# Side-chain substitutions in a nanobody designed against a NifX-family protein

The target is a predicted Fe-Mo cluster-binding protein of the NifX family from Negativicutes, possibly one domain of a longer chain.

Target sequence: MSYKVAISSTDGKVVNQHFGHTEKFLIVQVDEKKEYRFLEDRSIESPCNAGGHDEWALEKAVLAVSDCRYVLCAQIGGGAGRVLEIHGIQAITIRDFIENAMKKIIAYDAKQNKLKVKAEPVL

The site considered here spans two helical stretches and the neighbouring strands and loops, and mixes hydrophobic side chains with charged ones. The binder is a 125-residue nanobody, numbered sequentially along its chain rather than by an antibody scheme.

Starting design: EVQLVESGGGLVEAGGSLRLSCVASGLINLIAIMAWFRQVPGQEREFVSHIRWRIPFTYYADSVKGRFTISRDNAKNAMYLQMNELKPDDTAVYYCAAVLRRSSSSPKFKFREFWGQGTQVTVSS

Backbone model:
């Protein structure tokens, strides 16, 4: 099954931004072959630049990635992480080239699917 | 495509209470979050409280926490703000706001925000 990953990046090369300082998410789709492709950029108002405590901007940022399974960022605050979790989105803190980060996420997601199968009864 | 209508504002003495209402119409099935903001002339709009439409989550600005309660009635597509222990500093025009979920068919679509016209709350000392 395909899924989306949102990436906090300024240059499209490295995962390099704090979630709260992100003005643009790079959206990547992972296909059934475990290959990924760029899908779109999504612009937002940075949560922290709106006075440093704009909870409205934070909620809009989370909604901007609400169709993604993962969000990759260099850092994320506990409040934003909790809001993502409520929306069923997992924040992954990673500072790496996007190519390396995506390899790690694809492997991680495959392990999570195996754990879900083991947690349910098998016929 | 969403219309928001506030009501319930008025004049009240310090220590009193008011209940604001915001009724949503139009493309209400796309609403993700609704919020209350307030504004004093010559100042920027101040966040007061928000409520998520699809999960039980509310949030309050520190200045109103413990005095104000946000709630919703999904059958009436309405959001409420119960304001207790009102202070002169709460005097402002109160605005209802809504943010719609992003459509999955619109890859470059930005969030759409909708705002009401506001209702005046005046707290006398």

All structures, and all judgements of whether binding rises, falls or holds, are computed rather than measured. Each trial modifies the best design so far and is compared with it.

## Trial 1: A97T

Binder A97 lies at the base of CDR3. The starting design has no reliable pose, so its contacts are unknown. Introduce A97T and the prediction is essentially no shift in binding. The slightly larger, polar threonine leaves the pose unresolved, and alanine stays.

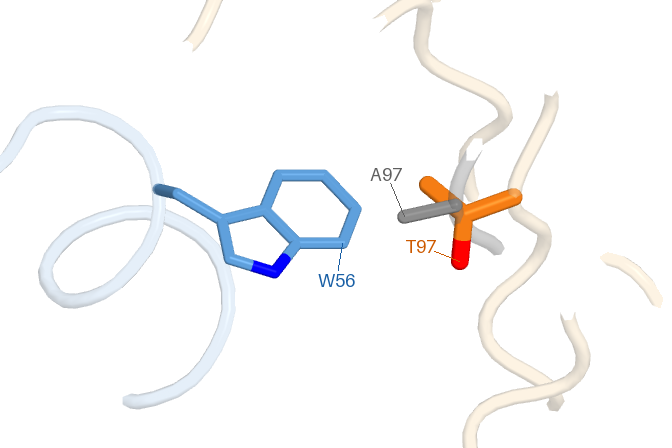
A97T near target W56, with the old side chain gray, the new one orange and target residues blue, as in all close-ups. Each close-up shows one of several predicted models, with close polar atoms joined by dashes; the description keeps to bonds found in a majority of the models.

## Trial 2: A32V and I33W

Both substitutions enlarge CDR1 residues that have no assignable contacts. The variant's predicted engagement with the target fades. There is still no dependable pose to explain why, and neither substitution is kept.

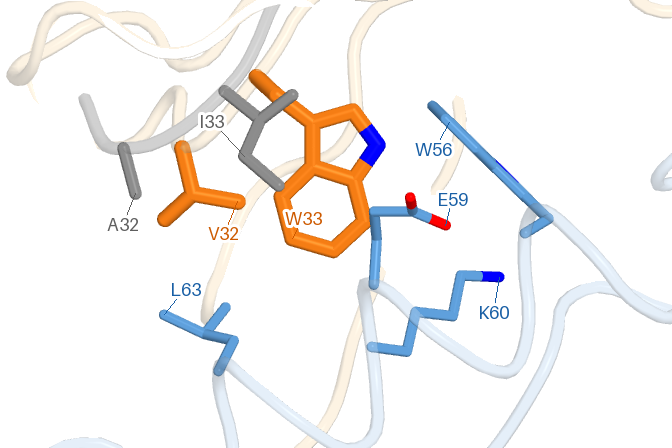
I33W and A32V with target W56, E59, K60 and L63.

## Trial 3: I33V, R52L and S104G

These substitutions shorten a CDR1 side chain, remove a CDR2 charge and make CDR3 more flexible, again in a binder with no established contacts. In the computational screen, they are predicted to strengthen binding.

A credible pose emerges. Binder V33 rests against target W56 and E59, and binder L52 against target E59 and H87, while binder G104 makes no lasting contact. Compact hydrophobic residues plausibly suit these helical surfaces, though no single substitution can be credited. All three are carried forward.

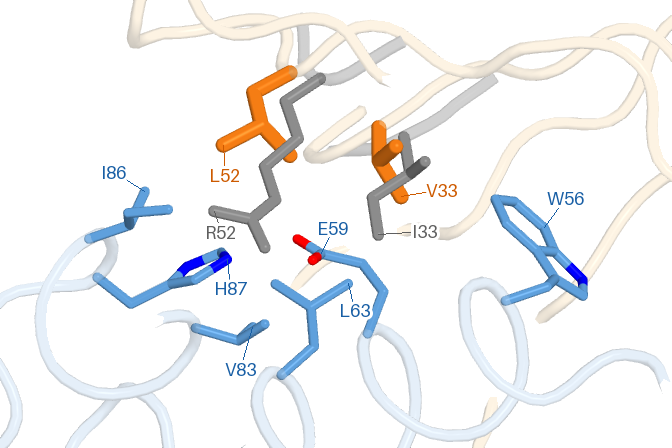
R52L and I33V with target W56, E59, L63, V83, I86 and H87.

## Trial 4: R102G and K110E

In CDR3, binder R102 forms salt bridges with target E40 and D67 and lies against the like-charged R42, whereas binder K110 has no stable partner. Introduce R102G and K110E, and the expected result is a decline in binding. The pose becomes uncertain. Lost arginine contacts, a looser backbone or the charge reversal could each contribute, and the pair is discarded.

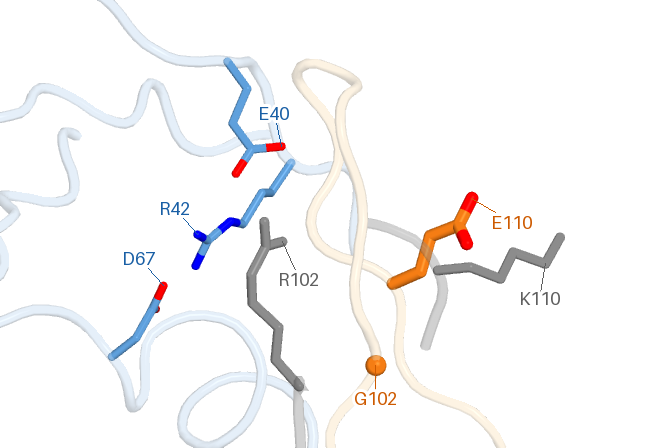
R102G and K110E with target E40, R42 and D67.

## Trial 5: F57Y

Binder F57, in CDR2, packs against target I86. With tyrosine there, predicted engagement intensifies. The ring keeps its contact with I86, and binder F111 now meets target A64. No hydrogen bond to the target appears for the new hydroxyl, so the contacts do not fully explain the gain. Y57 is retained.

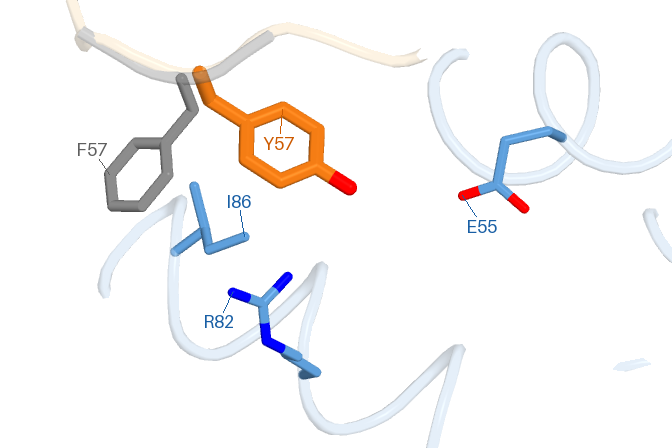
F57Y with target E55, R82 and I86.

## Trial 6: A32G and F109G

Binder A32, in CDR1, sits against target L63, and binder F109, in CDR3, covers target R42 and A64. Replacing both with glycine is predicted to strengthen binding.

G32 only grazes L63, G109 has no persistent contact, and binder V33 leaves target E59. However, binder A97 now reaches target W56, and the backbone of binder R102 hydrogen-bonds to target S66 and to the backbone of L63. Removing bulk may let CDR3 settle closer to the helix. Both glycines are carried forward.

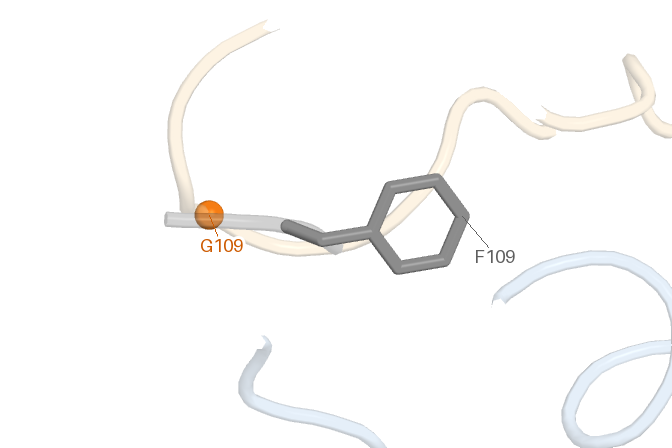
F109G, with no target residue close enough to be drawn.

## Trial 7: G32R and Y57M

Binder G32 lightly brushes target L63, and binder Y57 lies on target I86. Introduce G32R and Y57M, and the model gives a steep decline in binding, with no trustworthy pose. A long, charged arginine may fit poorly beside the leucine, and flexible methionine may be a poor stand-in for a flat ring. Neither is kept.

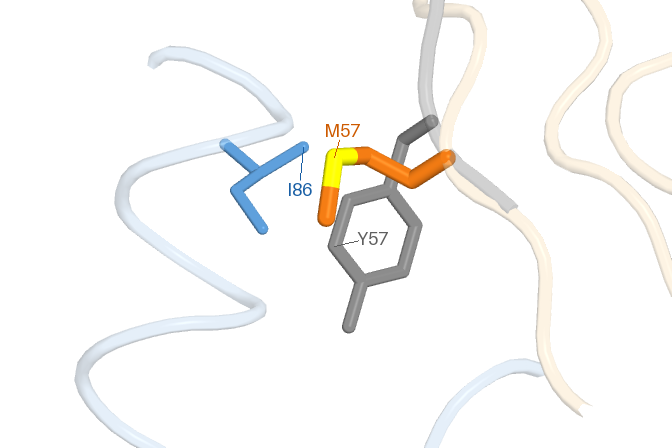
Y57M with target I86.

## Trial 8: A35Y and S106R

Binder A35, at the end of CDR1, packs against target W56, while binder S106 in CDR3 has no regular partner. The variant's predicted engagement fades sharply, and no reliable pose remains. Tyrosine probably crowds the space that alanine leaves for the tryptophan, although the added arginine may share the blame. Both are dropped.

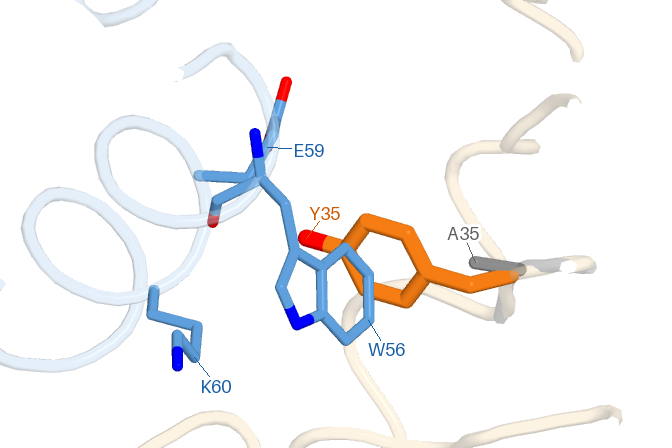
A35Y with target W56, E59 and K60.

## Trial 9: L52R, I55V and R102L

In CDR2, binder L52 touches target H87 and binder I55 touches target I86. Binder R102 pairs with target E40 and lies against R42, A64 and D67, besides making its backbone hydrogen bonds. The three substitutions are predicted to weaken binding.

Binder R52 gains a salt bridge with target E59 and contact with V83, and binder V55 still meets I86. However, binder L102 loses the E40 salt bridge and the backbone bond to L63, binder Y57 leaves I86, and binder E113 loses a hydrogen bond to target W56. These losses seem to outweigh the gains, and the variant is set aside.

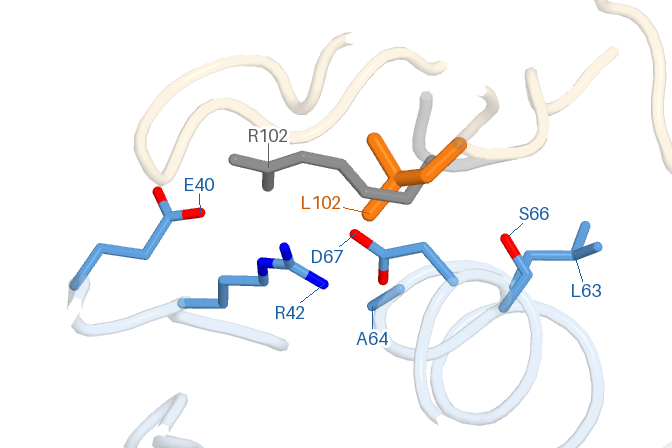
R102L with target E40, R42, L63, A64, S66 and D67.

## Trial 10: R101I, R102N and G109P

Within CDR3, binder R101 skims target L63 and S66, R102 holds its salt bridge and backbone bonds, and G109 has no settled contact. Introduce all three substitutions, and computed binding hardly shifts.

Binder I101 remains peripheral, and N102 keeps only its packing against target R42 and A64. Binder P109 meets target S43 and I44, and binder V33, L52 and I55 add helical contacts. Gains and losses may roughly cancel. The best design so far is unchanged.

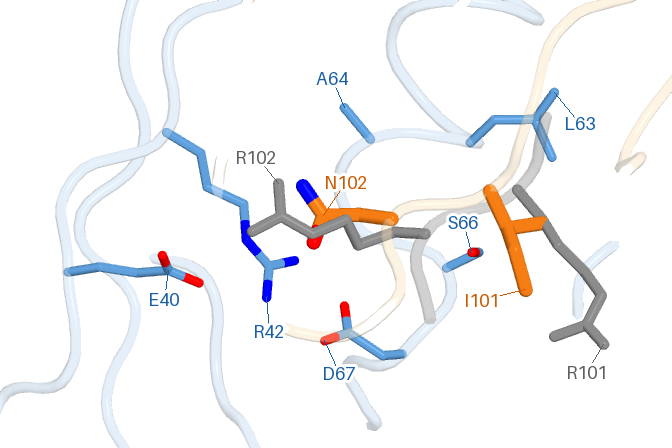
R102N and R101I with target E40, R42, L63, A64, S66 and D67.

## Trial 11: G32I and S105N

Binder G32 only just reaches target L63, and binder S105 in CDR3 has no consistent contact. The variant's modelled engagement falls steeply.

Isoleucine does pack against L63, but the pose moves: binder V33 loses L63, binder A97 loses target W56, and binder R102 loses its salt bridge with target E40. As N105 finds no partner, bulk at position 32 is the likelier cause, consistent with the earlier valine and arginine variants. Neither substitution is kept.

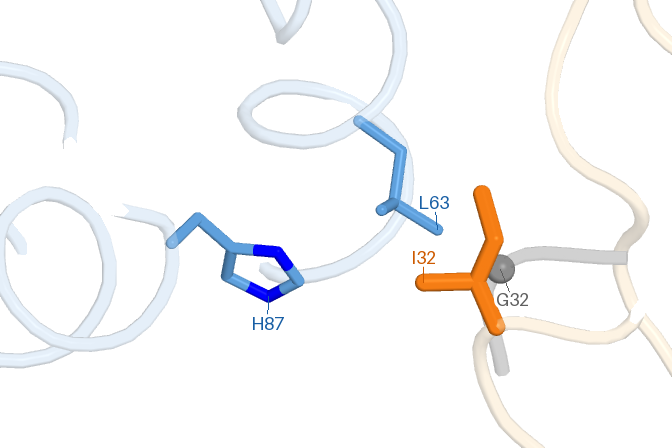
G32I with target L63 and H87.

## Trial 12: Y57N and V99D

Binder Y57 rests on target I86, and binder V99 in CDR3 nestles among target W56, K60 and L63. The pair is predicted to weaken binding greatly, and the pose can no longer be assigned. Although aspartate might pair with K60, burying its charge beside tryptophan and leucine is probably costly, and asparagine offers I86 little hydrophobic surface. Both are rejected.

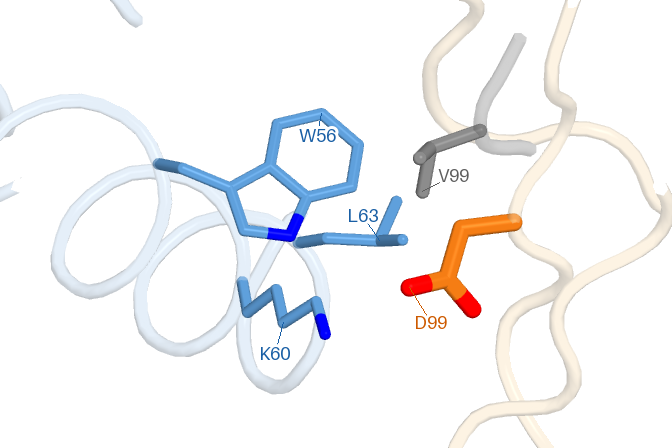
V99D with target W56, K60 and L63.

## Trial 13: G104A and S105H

In CDR3, binder G104 makes glancing contact with target K4, and binder S105 has no steady partner. Introduce G104A and S105H, and no real shift in binding is expected. Alanine grazes K4 in the same way and histidine engages nothing, suggesting that this part of the loop has room to spare. The substitutions are not adopted.

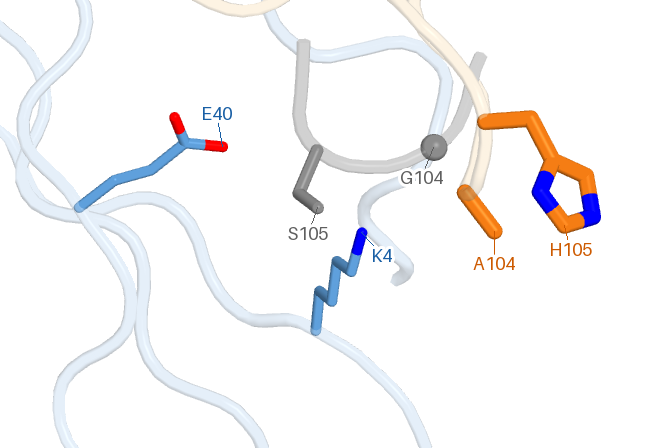
G104A and S105H with target K4 and E40.

## Trial 14: R102K and E113Q

Binder R102 forms its salt bridge with target E40, while binder E113 in CDR3 forms one with target K60 and hydrogen-bonds to W56. With both replaced, predicted engagement fades.

The pose shifts. Binder K102 loses E40 and the bond to S66, yet stays near the positive target R42. Binder Q113 hydrogen-bonds to W56 and K60 but cannot form an ion pair. Giving up both salt bridges while keeping a repulsion may explain the decline, and the pair is discarded.

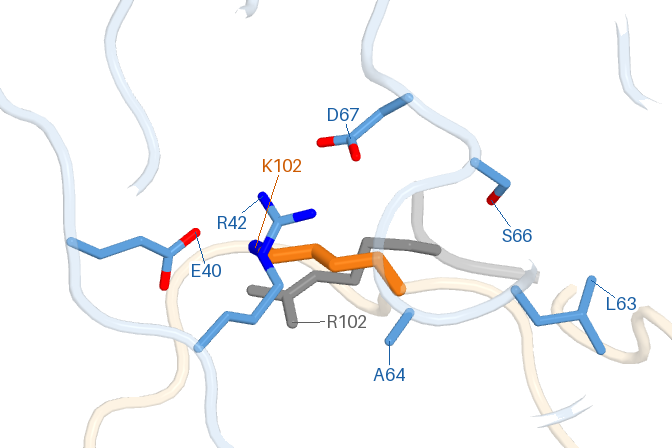
R102K with target E40, R42, L63, A64, S66 and D67.

## Trial 15: I28T and R102A

Binder I28 in CDR1 has no stable contact. Binder R102 reaches target E40, at the price of lying beside R42. In the screen, these substitutions are predicted to strengthen binding.

Binder T28 also lacks a partner. Binder A102 gives up the salt bridge but escapes the repulsion, packs against target A64 and preserves the backbone bonds to both L63 and S66. The glycine, leucine, asparagine and lysine variants did not keep both bonds, so backbone placement may matter more here than charge. A contribution from T28 cannot be excluded, and both are carried forward.

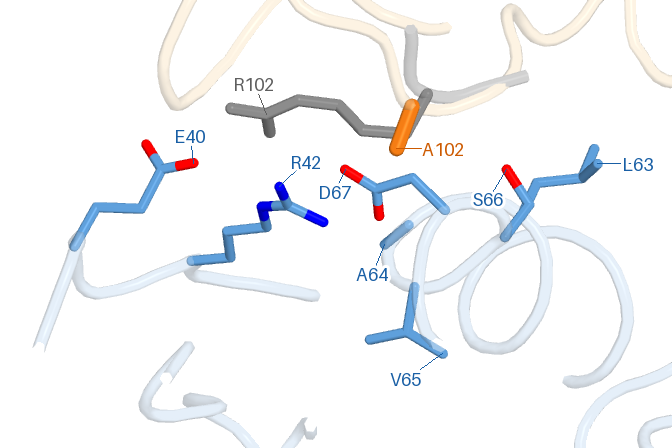
R102A with target E40, R42, L63, A64, V65, S66 and D67.

## Trial 16: L52F and A102Y

Binder L52 contacts target H87, and binder A102 sits against target A64 with its backbone bonded to L63 and S66. Introduce both aromatic residues, and the prediction is a large decline in binding.

Binder F52 spreads over target E59, I86 and H87. Binder Y102 hydrogen-bonds to target E40 and packs against it and R42, but both backbone bonds vanish. The larger rings may hold the loops away from their earlier seating. Neither is retained.

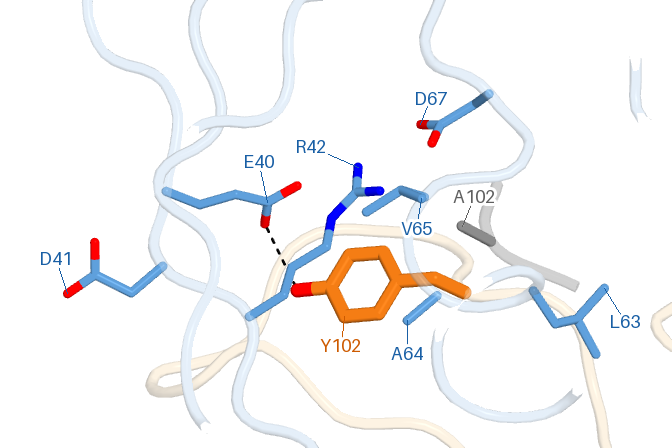
A102Y with target E40, D41, R42, L63, A64, V65 and D67.

## Trial 17: S106L and G109P

Neither S106 nor G109, both in the binder's CDR3, holds a lasting target contact. The variant's predicted engagement intensifies.

Binder L106 packs against target R42 and A64, and binder P109 against target S43. Binder R112 gains a hydrogen bond to the S43 backbone and binder L52 regains target E59, although binder A102 leaves A64 and binder E113 loses its bond to W56. Leucine probably supplies useful hydrophobic cover while proline stiffens the loop, but their effects are not separated. Both are kept.

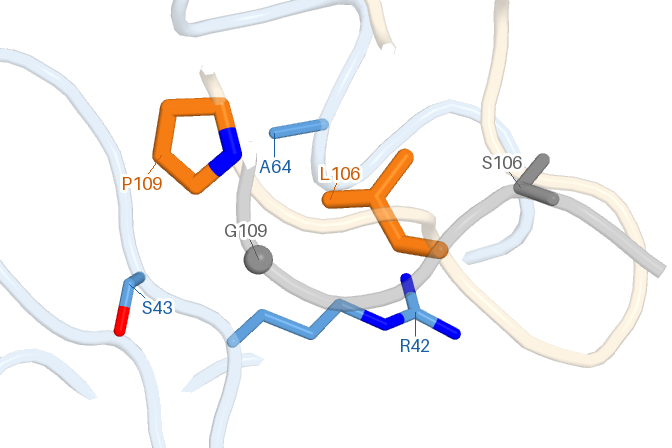
S106L and G109P with target R42, S43 and A64.

## What this target wants from a binder

The best design overall comes from trial 17 and carries I28T, A32G, I33V, R52L, F57Y, R102A, S104G, S106L and F109P. It has a confidently modelled interface and is predicted to bind far better than the start.

Final design: EVQLVESGGGLVEAGGSLRLSCVASGLTNLIGVMAWFRQVPGQEREFVSHILWRIPYTYYADSVKGRFTISRDNAKNAMYLQMNELKPDDTAVYYCAAVLRASGSLPKPKFREFWGQGTQVTVSS

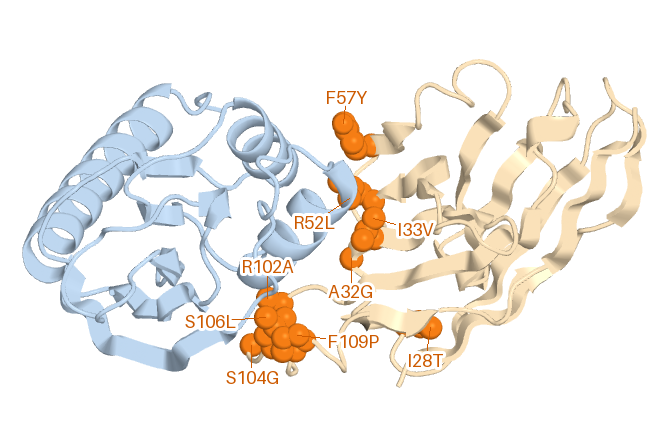
The whole final complex, with the target pale blue, the binder pale orange and side chains that differ from the start as orange spheres.

The predictions favor a close hydrophobic fit around target W56 and L63. Compact binder residues V33, A35, A97 and V99 provide it, with F37 and H50 also lining the tryptophan and glycine leaving room at position 32. In CDR2, aliphatic L52 and I55 and aromatic Y57 cover target I86 and H87, while H50 and Y59 meet target E55.

In CDR3, the predictions favor a small residue at 102 whose backbone can bond to target L63 and S66, leucine at 106 over target R42 and A64, and proline at 109 beside target S43. The backbone of binder G104 bonds to target R42, and an acidic residue at 113 pairs with target K60.

They disfavor bulk at binder positions 32, 35 and 102, charge at 99, and loss of the ring at 57, though each of these inferences rests on combined substitutions. Above all, they argue against buying a new side-chain contact at the cost of the packing and backbone bonds that seat the loops.